Side-chain preferences of a minibinder against a Mycena Y3-like protein

A tyrosine on one helix of the glycan binding protein Y3-like domain-containing protein from Mycena offered a binder both a broad ring to lean on and a hydroxyl for hydrogen bonding. A phenylalanine came next to it, and an acidic patch lay on another helix. None of the binders described here was made or assayed, so all structures and binding outcomes are computed predictions.

Target sequence: MFQNLISLLTVAVLATMANAEGCYNGGNTNASPCYYQFSEDFCSDVVYGTRSECHVLDSKTRCDFSVTGPSGNPAYSDCVYAMAQLNYFCSETGGLKTVNGYQYKLDPNDGGSC

Starting binder sequence: GLTEKQKEEGRKFVKEKGPNLTKAEFLRLQMDLLRKKIAEKGASEEEIRAYFDAFAPMFYFAMKEFKELKAAQ

Predicted starting complex, target first:
Amino acid sequence: MFQNLISLLTVAVLATMANAEGCYNGGNTNASPCYYQFSEDFCSDVVYGTRSECHVLDSKTRCDFSVTGPSGNPAYSDCVYAMAQLNYFCSETGGLKTVNGYQYKLDPNDGGSC
Amino acid sequence: GLTEKQKEEGRKFVKEKGPNLTKAEFLRLQMDLLRKKIAEKGASEEEIRAYFDAFAPMFYFAMKEFKELKAAQ
């Protein structure tokens, strides 16, 4: 299955560059704990085009999630995909990823309260 | 879209790996396997992310199959 990765890489780089987002540069490093504890809950409530949620991880850390985009319903599967990618590539700081016109945020922040 | 061969490979992968994994573990396994293959080619971090996005149809298909497997258990 993966033997054709070179050809897919070329096409993928051109086709997906507008969807590439990045990790935050520094800050709280608890993105992975935030992802594992709260991302399913956030994605399960994705009913609107723009929504934010805050969850307390512990006495020193909160987890900020958002989806931002046009009116409509972001797909659950897109949210799960976006958050999994953010956890995989941005496991310390979190970051932003755009999927199908909606921008998803995984953002651990200092402060143990919302 | 995915070819029928790709779909059958996805179903086999899910049947073999999925029964004892959570969704988060299963998604991580898929990403680790793809990253390992790509890293053998010397790709930059940005190229790796582009590869993952190019494979999104397979991730979505495998995630759907994983959900069906778990519902049947």

That tyrosine was the target's Tyr88. In the 73-residue starting binder, helix 2 met it with Arg28, Met31, Asp32 and Arg35, while Lys23 formed a salt bridge with target Glu40. Binder helix 3 ran from target Phe89 past Tyr81 to Ser77, with its Phe52 resting against target Gln85, Tyr88 and Phe89. Each candidate was made from the working design, meaning the best one so far, and compared with it.

The first candidate carried R49Y, and the predicted effect was strongly negative. Binder Arg49, on helix 3, had lain against target Phe89. A tyrosine could in principle pair with that ring, but the candidate could not be placed reliably on the target, leaving no contacts to explain the loss.

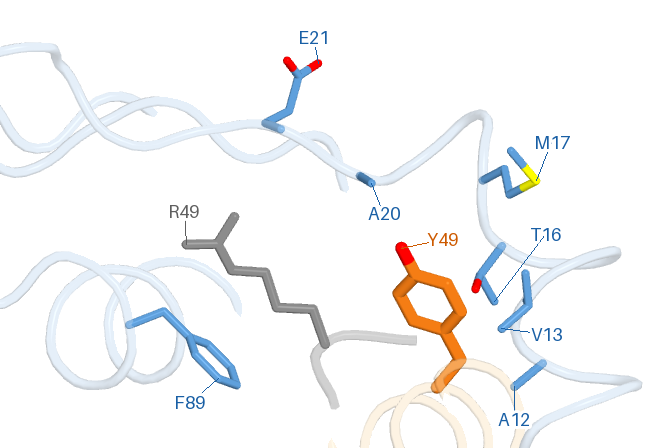
R49Y is laid onto the earlier pose near target Met17, Glu21 and Phe89, with the old side chain gray, the new one orange and target residues blue. In every panel, a dashed line is a polar contact in that particular model; the discussion ignores those that don't recur across predictions.

R49H, at the same position, was expected to give a stronger binder. Histidine kept the contact with target Phe89, and the pose shifted. Binder Leu27 gained packing on target Tyr35, and binder Phe59 on target Ala84. Binder Asp53 moved its hydrogen bond from target Tyr81 to Gln85, while binder Tyr60 let go of target Asp78 and Tyr81. The compact ring may have allowed a better seating than either arginine or tyrosine did. This became the working design.

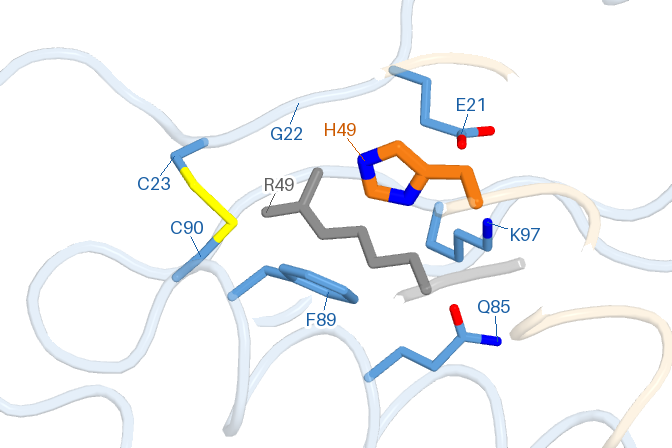
R49H is shown with target Gln85, Phe89 and Lys97.

With K12Y/L27M/I48V, the design was expected to be a much weaker binder. Binder Lys12 had made no lasting contact, whereas Leu27 had touched target Tyr35 and Tyr36, and Ile48 target Phe89. No dependable complex emerged. Disturbed packing on those rings was a possible cause, but the mutations were not separated.

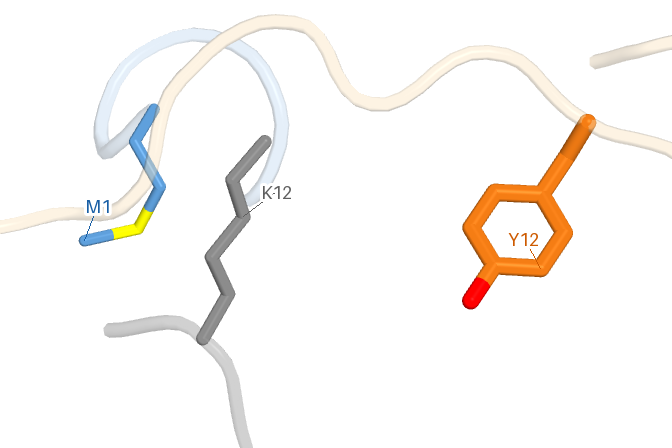
K12Y is overlaid on the earlier pose beside target Met1.

The predicted effect of F13I/L33T/K67R was strongly negative. The binder's Phe13 and Leu33 had both rested on Phe2 at the target's N terminus, and its Lys67 had only grazed target Glu40. The candidate's placement was uncertain. Shrinking two hydrophobic side chains may have loosened that contact or the binder's own fold.

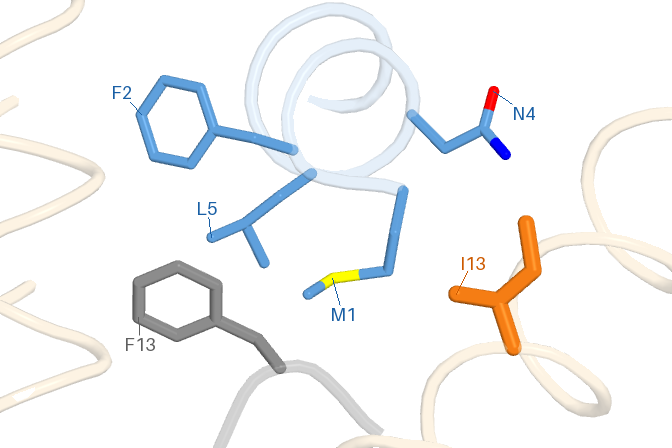
F13I is placed on the earlier pose near target Met1, Phe2 and Leu5.

R35Y was expected to make a far weaker binder. Arg35, on binder helix 2, had lain against target Tyr88, and with tyrosine there no convincing pose was found. A rigid ring may have been unable to follow the surface that the flexible arginine covered.

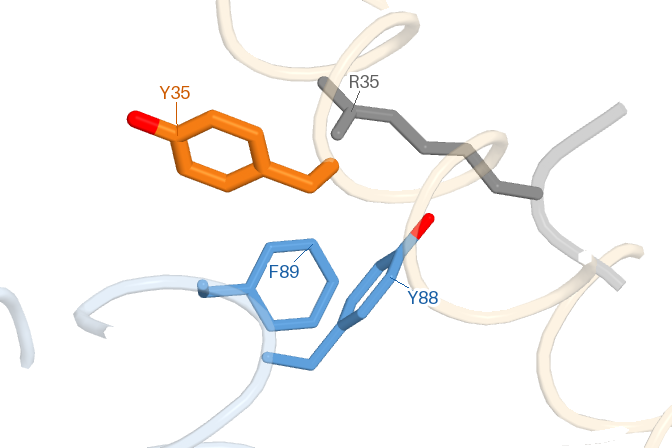
R35Y is superimposed on the earlier pose with target Tyr88 and Phe89.

For F59H, the predicted effect was large and negative. Binder Phe59 had covered target Tyr81 and Ala84, and the histidine variant had no trustworthy placement. In this working design, a smaller and more polar ring probably made a poor substitute against that hydrophobic surface.

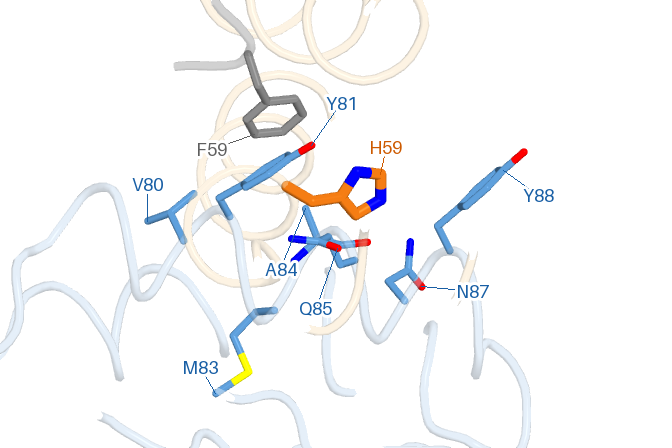
F59H is laid onto the earlier pose among target Val80, Tyr81, Ala84 and Tyr88.

L33I left predicted binding about unchanged. Binder position 33 lost its contact with target Phe2, the pose shifted, and binder Glu46 came to rest on target Met17. Either these changes offset each other or neither mattered much. The working design kept Leu33.

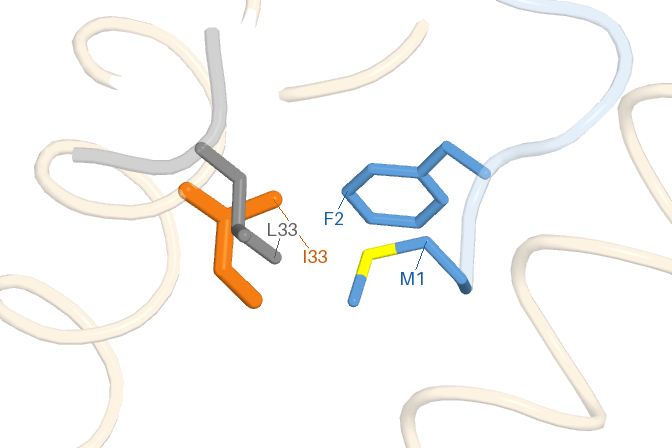
L33I is shown near target Met1 and Phe2.

The E16Q/R35W/H49L candidate was expected to be a much weaker binder. Binder Glu16 had no regular partner on the target, but Arg35 and His49 had met target Tyr88 and Phe89, respectively. The complex could not be modelled with confidence. Tryptophan may have repeated the difficulty of tyrosine at position 35, although the loss of His49 could also have contributed.

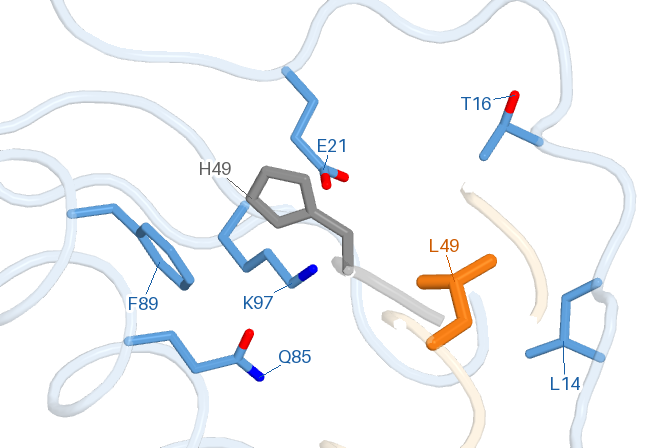
H49L is overlaid on the earlier pose with target Gln85, Phe89 and Lys97.

R28W had a strongly negative predicted effect. Binder Arg28 had been another of the helix 2 residues against target Tyr88. The tryptophan variant gave no reliable pose, so crowding by the bulky indole remained only a guess.

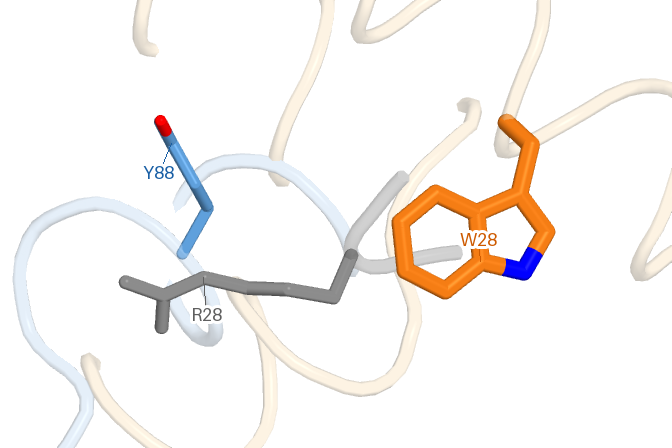
R28W is placed on the earlier pose beside target Tyr88.

I38T/I48K/F59H was expected to be a much stronger binder. Binder Ile38 had made no consistent contact, but Thr38 formed a hydrogen bond with target Tyr88. Binder Lys48 lay against both target Tyr88 and Phe89, where isoleucine had reached only Phe89; the long carbon chain of lysine suits aromatic faces. Binder His59 only brushed target Tyr35, Val80 and Ala84, in place of the phenylalanine's packing on Tyr81 and Ala84.

The pose shifted as well. Binder Lys23 added a salt bridge to target Asp41, and binder Ala24 met target Gln37. The binder's Arg28 and Asp32 left target Tyr88, and its Phe52 lost a backbone hydrogen bond to target Tyr81. F59H alone had been strongly unfavorable, so its companions apparently either changed its surroundings or outweighed its cost. No single mutation could take the credit, and all three entered the working design.

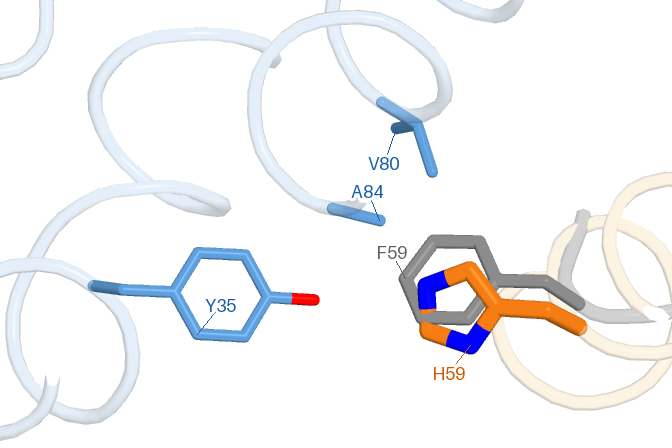
F59H is shown with target Tyr35, Val80 and Ala84, with the old binder laid onto the new pose.

The predicted effect of K48S/F52D/M63W was strongly negative. Binder Phe52 had sat among target Tyr81, Ala84, Gln85, Tyr88 and Phe89, and aspartate kept only Tyr81. Binder Ser48 lost the lysine's hold on target Tyr88 and Phe89. Binder Trp63 packed against target Glu40 and hydrogen-bonded to it, where methionine had hardly reached, but the binder now adopted a different pose. Stripping large side chains from the aromatic patch and adding a charge there was the likely cost.

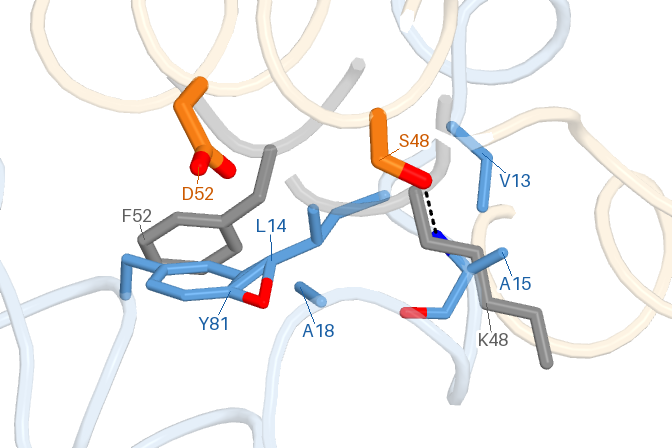
F52D and K48S are shown with target Val13, Leu14 and Tyr81, with the old binder overlaid on the new pose.

Q6E/R35A/A62L was expected to yield a far weaker binder. In the working design, Arg35 packed against target Tyr88 and hydrogen-bonded to the backbone of target Asn87 and Tyr88. Alanine kept only a glancing contact with the tyrosine, and binder Lys48 also came off that ring. Binder Glu6 gained contacts with target Leu8 and Leu9, and binder Leu62 a faint one with target Leu5. These additions near the target's N terminus apparently could not replace the grip around Tyr88.

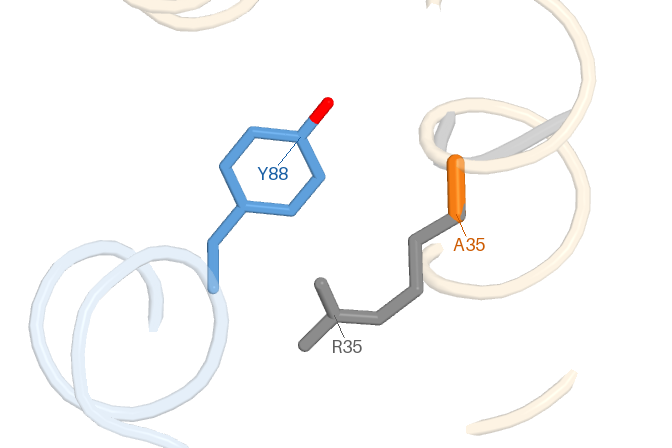
R35A is shown beside target Tyr88, with the old binder placed on the new pose.

K67R on its own had a negative predicted effect. Binder Lys67 had packed against target Glu40, formed a salt bridge with it and donated a hydrogen bond to target Ser44. Arginine kept the Glu40 interactions and reached target Tyr76, but lost the bond to Ser44. Since the charge was the same, the smaller tip of lysine may simply have fitted better.

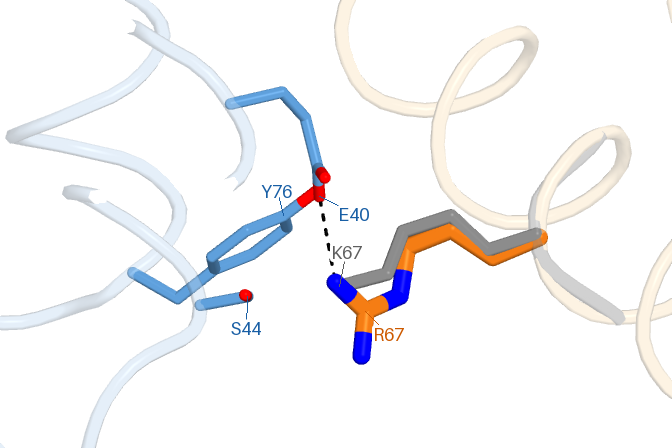
K67R is shown with target Glu40, Ser44 and Tyr76, with the old binder superimposed on the new pose.

A candidate with R28V/R35V/F52Y was expected to be a much weaker binder. Binder Arg28 had rested on target Tyr36, while binder Arg35 and Phe52 held the region around target Tyr88. No credible pose was obtained. Valine cannot supply arginine's side-chain hydrogen bonds, and an added hydroxyl at position 52 may have been hard to bury, but the cause stayed unresolved.

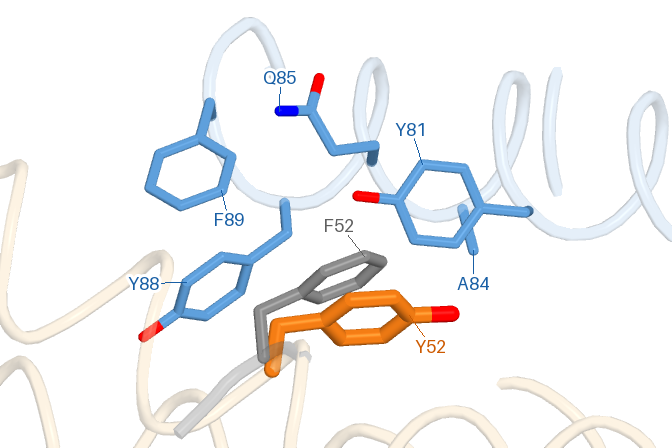
F52Y is laid onto the earlier pose among target Tyr81, Ala84, Gln85, Tyr88 and Phe89.

For K23Q/D53L/K67A, the predicted effect was again large and negative. Binder Lys23 had paired with target Glu40 and Asp41, binder Lys67 with target Glu40 and Ser44, and binder Asp53 had hydrogen-bonded to target Tyr81. The new pose was too uncertain to interpret. Removing both positive charges from the acidic patch was a plausible cause, though leucine also could not have kept the bond to Tyr81.

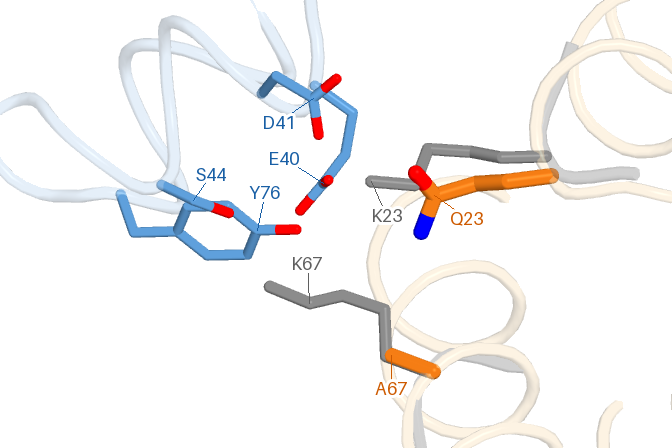
K23Q and K67A are overlaid on the earlier pose with target Glu40, Asp41, Ser44 and Tyr76.

M63K was expected to produce a much weaker binder. Binder Met63 had only skimmed target Glu40, whereas lysine formed a salt bridge with it and touched target Val80. However, binder Lys23 lost its own bridge to Glu40, and the binder's Leu27 and Phe52 lost target Tyr35 and Phe89, respectively, although its Thr38 gained packing on target Tyr88. The new lysine seemed to compete for a carboxylate that was already well served.

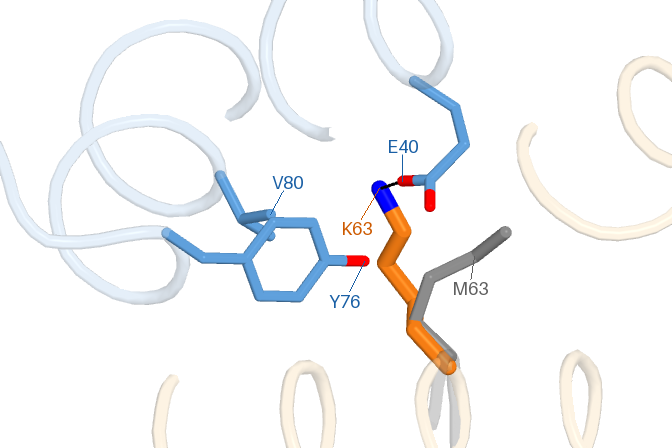
M63K is shown with target Glu40, Tyr76 and Val80.

The predicted effect of A50E/Y60L/M63I was positive. Binder position 50 had no stable target contact before or after. Binder Leu60 kept the tyrosine's packing on target Ser77 and Val80 while giving up Tyr76, and binder Ile63 settled against target Glu40 more fully than methionine had. Binder Met31 lost target Tyr35, and binder Lys67 lost its hydrogen bond to target Ser44, which suggested that this bond was dispensable. Compact aliphatic side chains may have suited this end of helix 3, though no mutation was isolated. All three were carried forward.

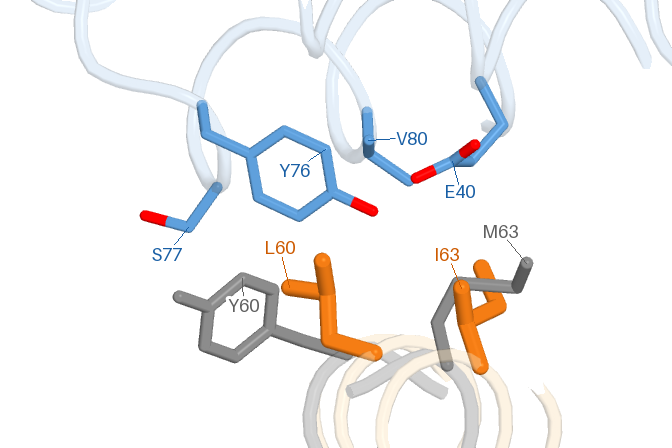
Y60L and M63I are shown with target Glu40, Tyr76, Ser77 and Val80.

L27F/R28A/F52S was expected to be a far weaker binder. Binder Phe27 kept the leucine's contacts with target Tyr35 and Tyr36 and added Glu40, and binder Ala28 still touched Tyr36. Binder Ser52 hydrogen-bonded to target Gln85 and stayed against Tyr88 and Phe89, but no longer covered Tyr81 or Ala84. Binder Met31 also came away from target Ala84 and Tyr88. Thinner hydrophobic packing at the center of the site was the likeliest explanation.

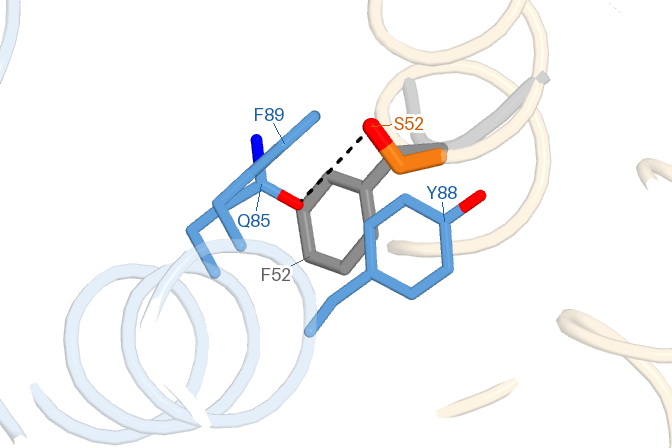
F52S is shown with target Gln85, Tyr88 and Phe89, with the old binder laid onto the new pose.

The best design overall carried I38T/I48K/R49H/A50E/F59H/Y60L/M63I. It was expected to be a much stronger binder than the start, and its interface was modelled with confidence.

Its sequence: GLTEKQKEEGRKFVKEKGPNLTKAEFLRLQMDLLRKKTAEKGASEEEKHEYFDAFAPMHLFAIKEFKELKAAQ

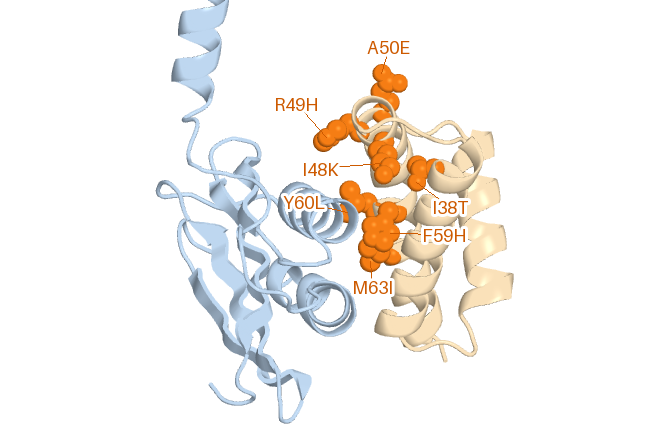
The whole final complex is shown with the target pale blue, the binder pale orange and the side chains that differ from the start as orange spheres.

The predictions favored a binder that enclosed target Tyr88 and Phe89. On the binder, that meant phenylalanine at 52 with Met31 and Leu34 packing nearby, arginine at 35 to reach the target backbone, a small hydroxyl side chain at 38, a long lysine at 48 and a compact histidine at 49. At target Glu40 and Asp41, they favored binder Lys23, with Lys67 and an uncharged Ile63 also on Glu40. Between these regions, binder Leu27 covered target Tyr35 and Tyr36, binder Leu60 covered target Ser77 and Val80, and the binder's Asp53 and His59 hydrogen-bonded to target Tyr81 and Tyr35, respectively. Support for most of these choices came from grouped mutations or modelled contacts, and His59 was favored only in company with Thr38 and Lys48.

As single changes to the binder, the predictions disfavored tryptophan at 28, tyrosine at 35 or 49, an extra lysine at 63 and arginine at 67. Every combination that replaced binder Arg35 or Phe52 also fared much worse, even when it gained contacts elsewhere on the target.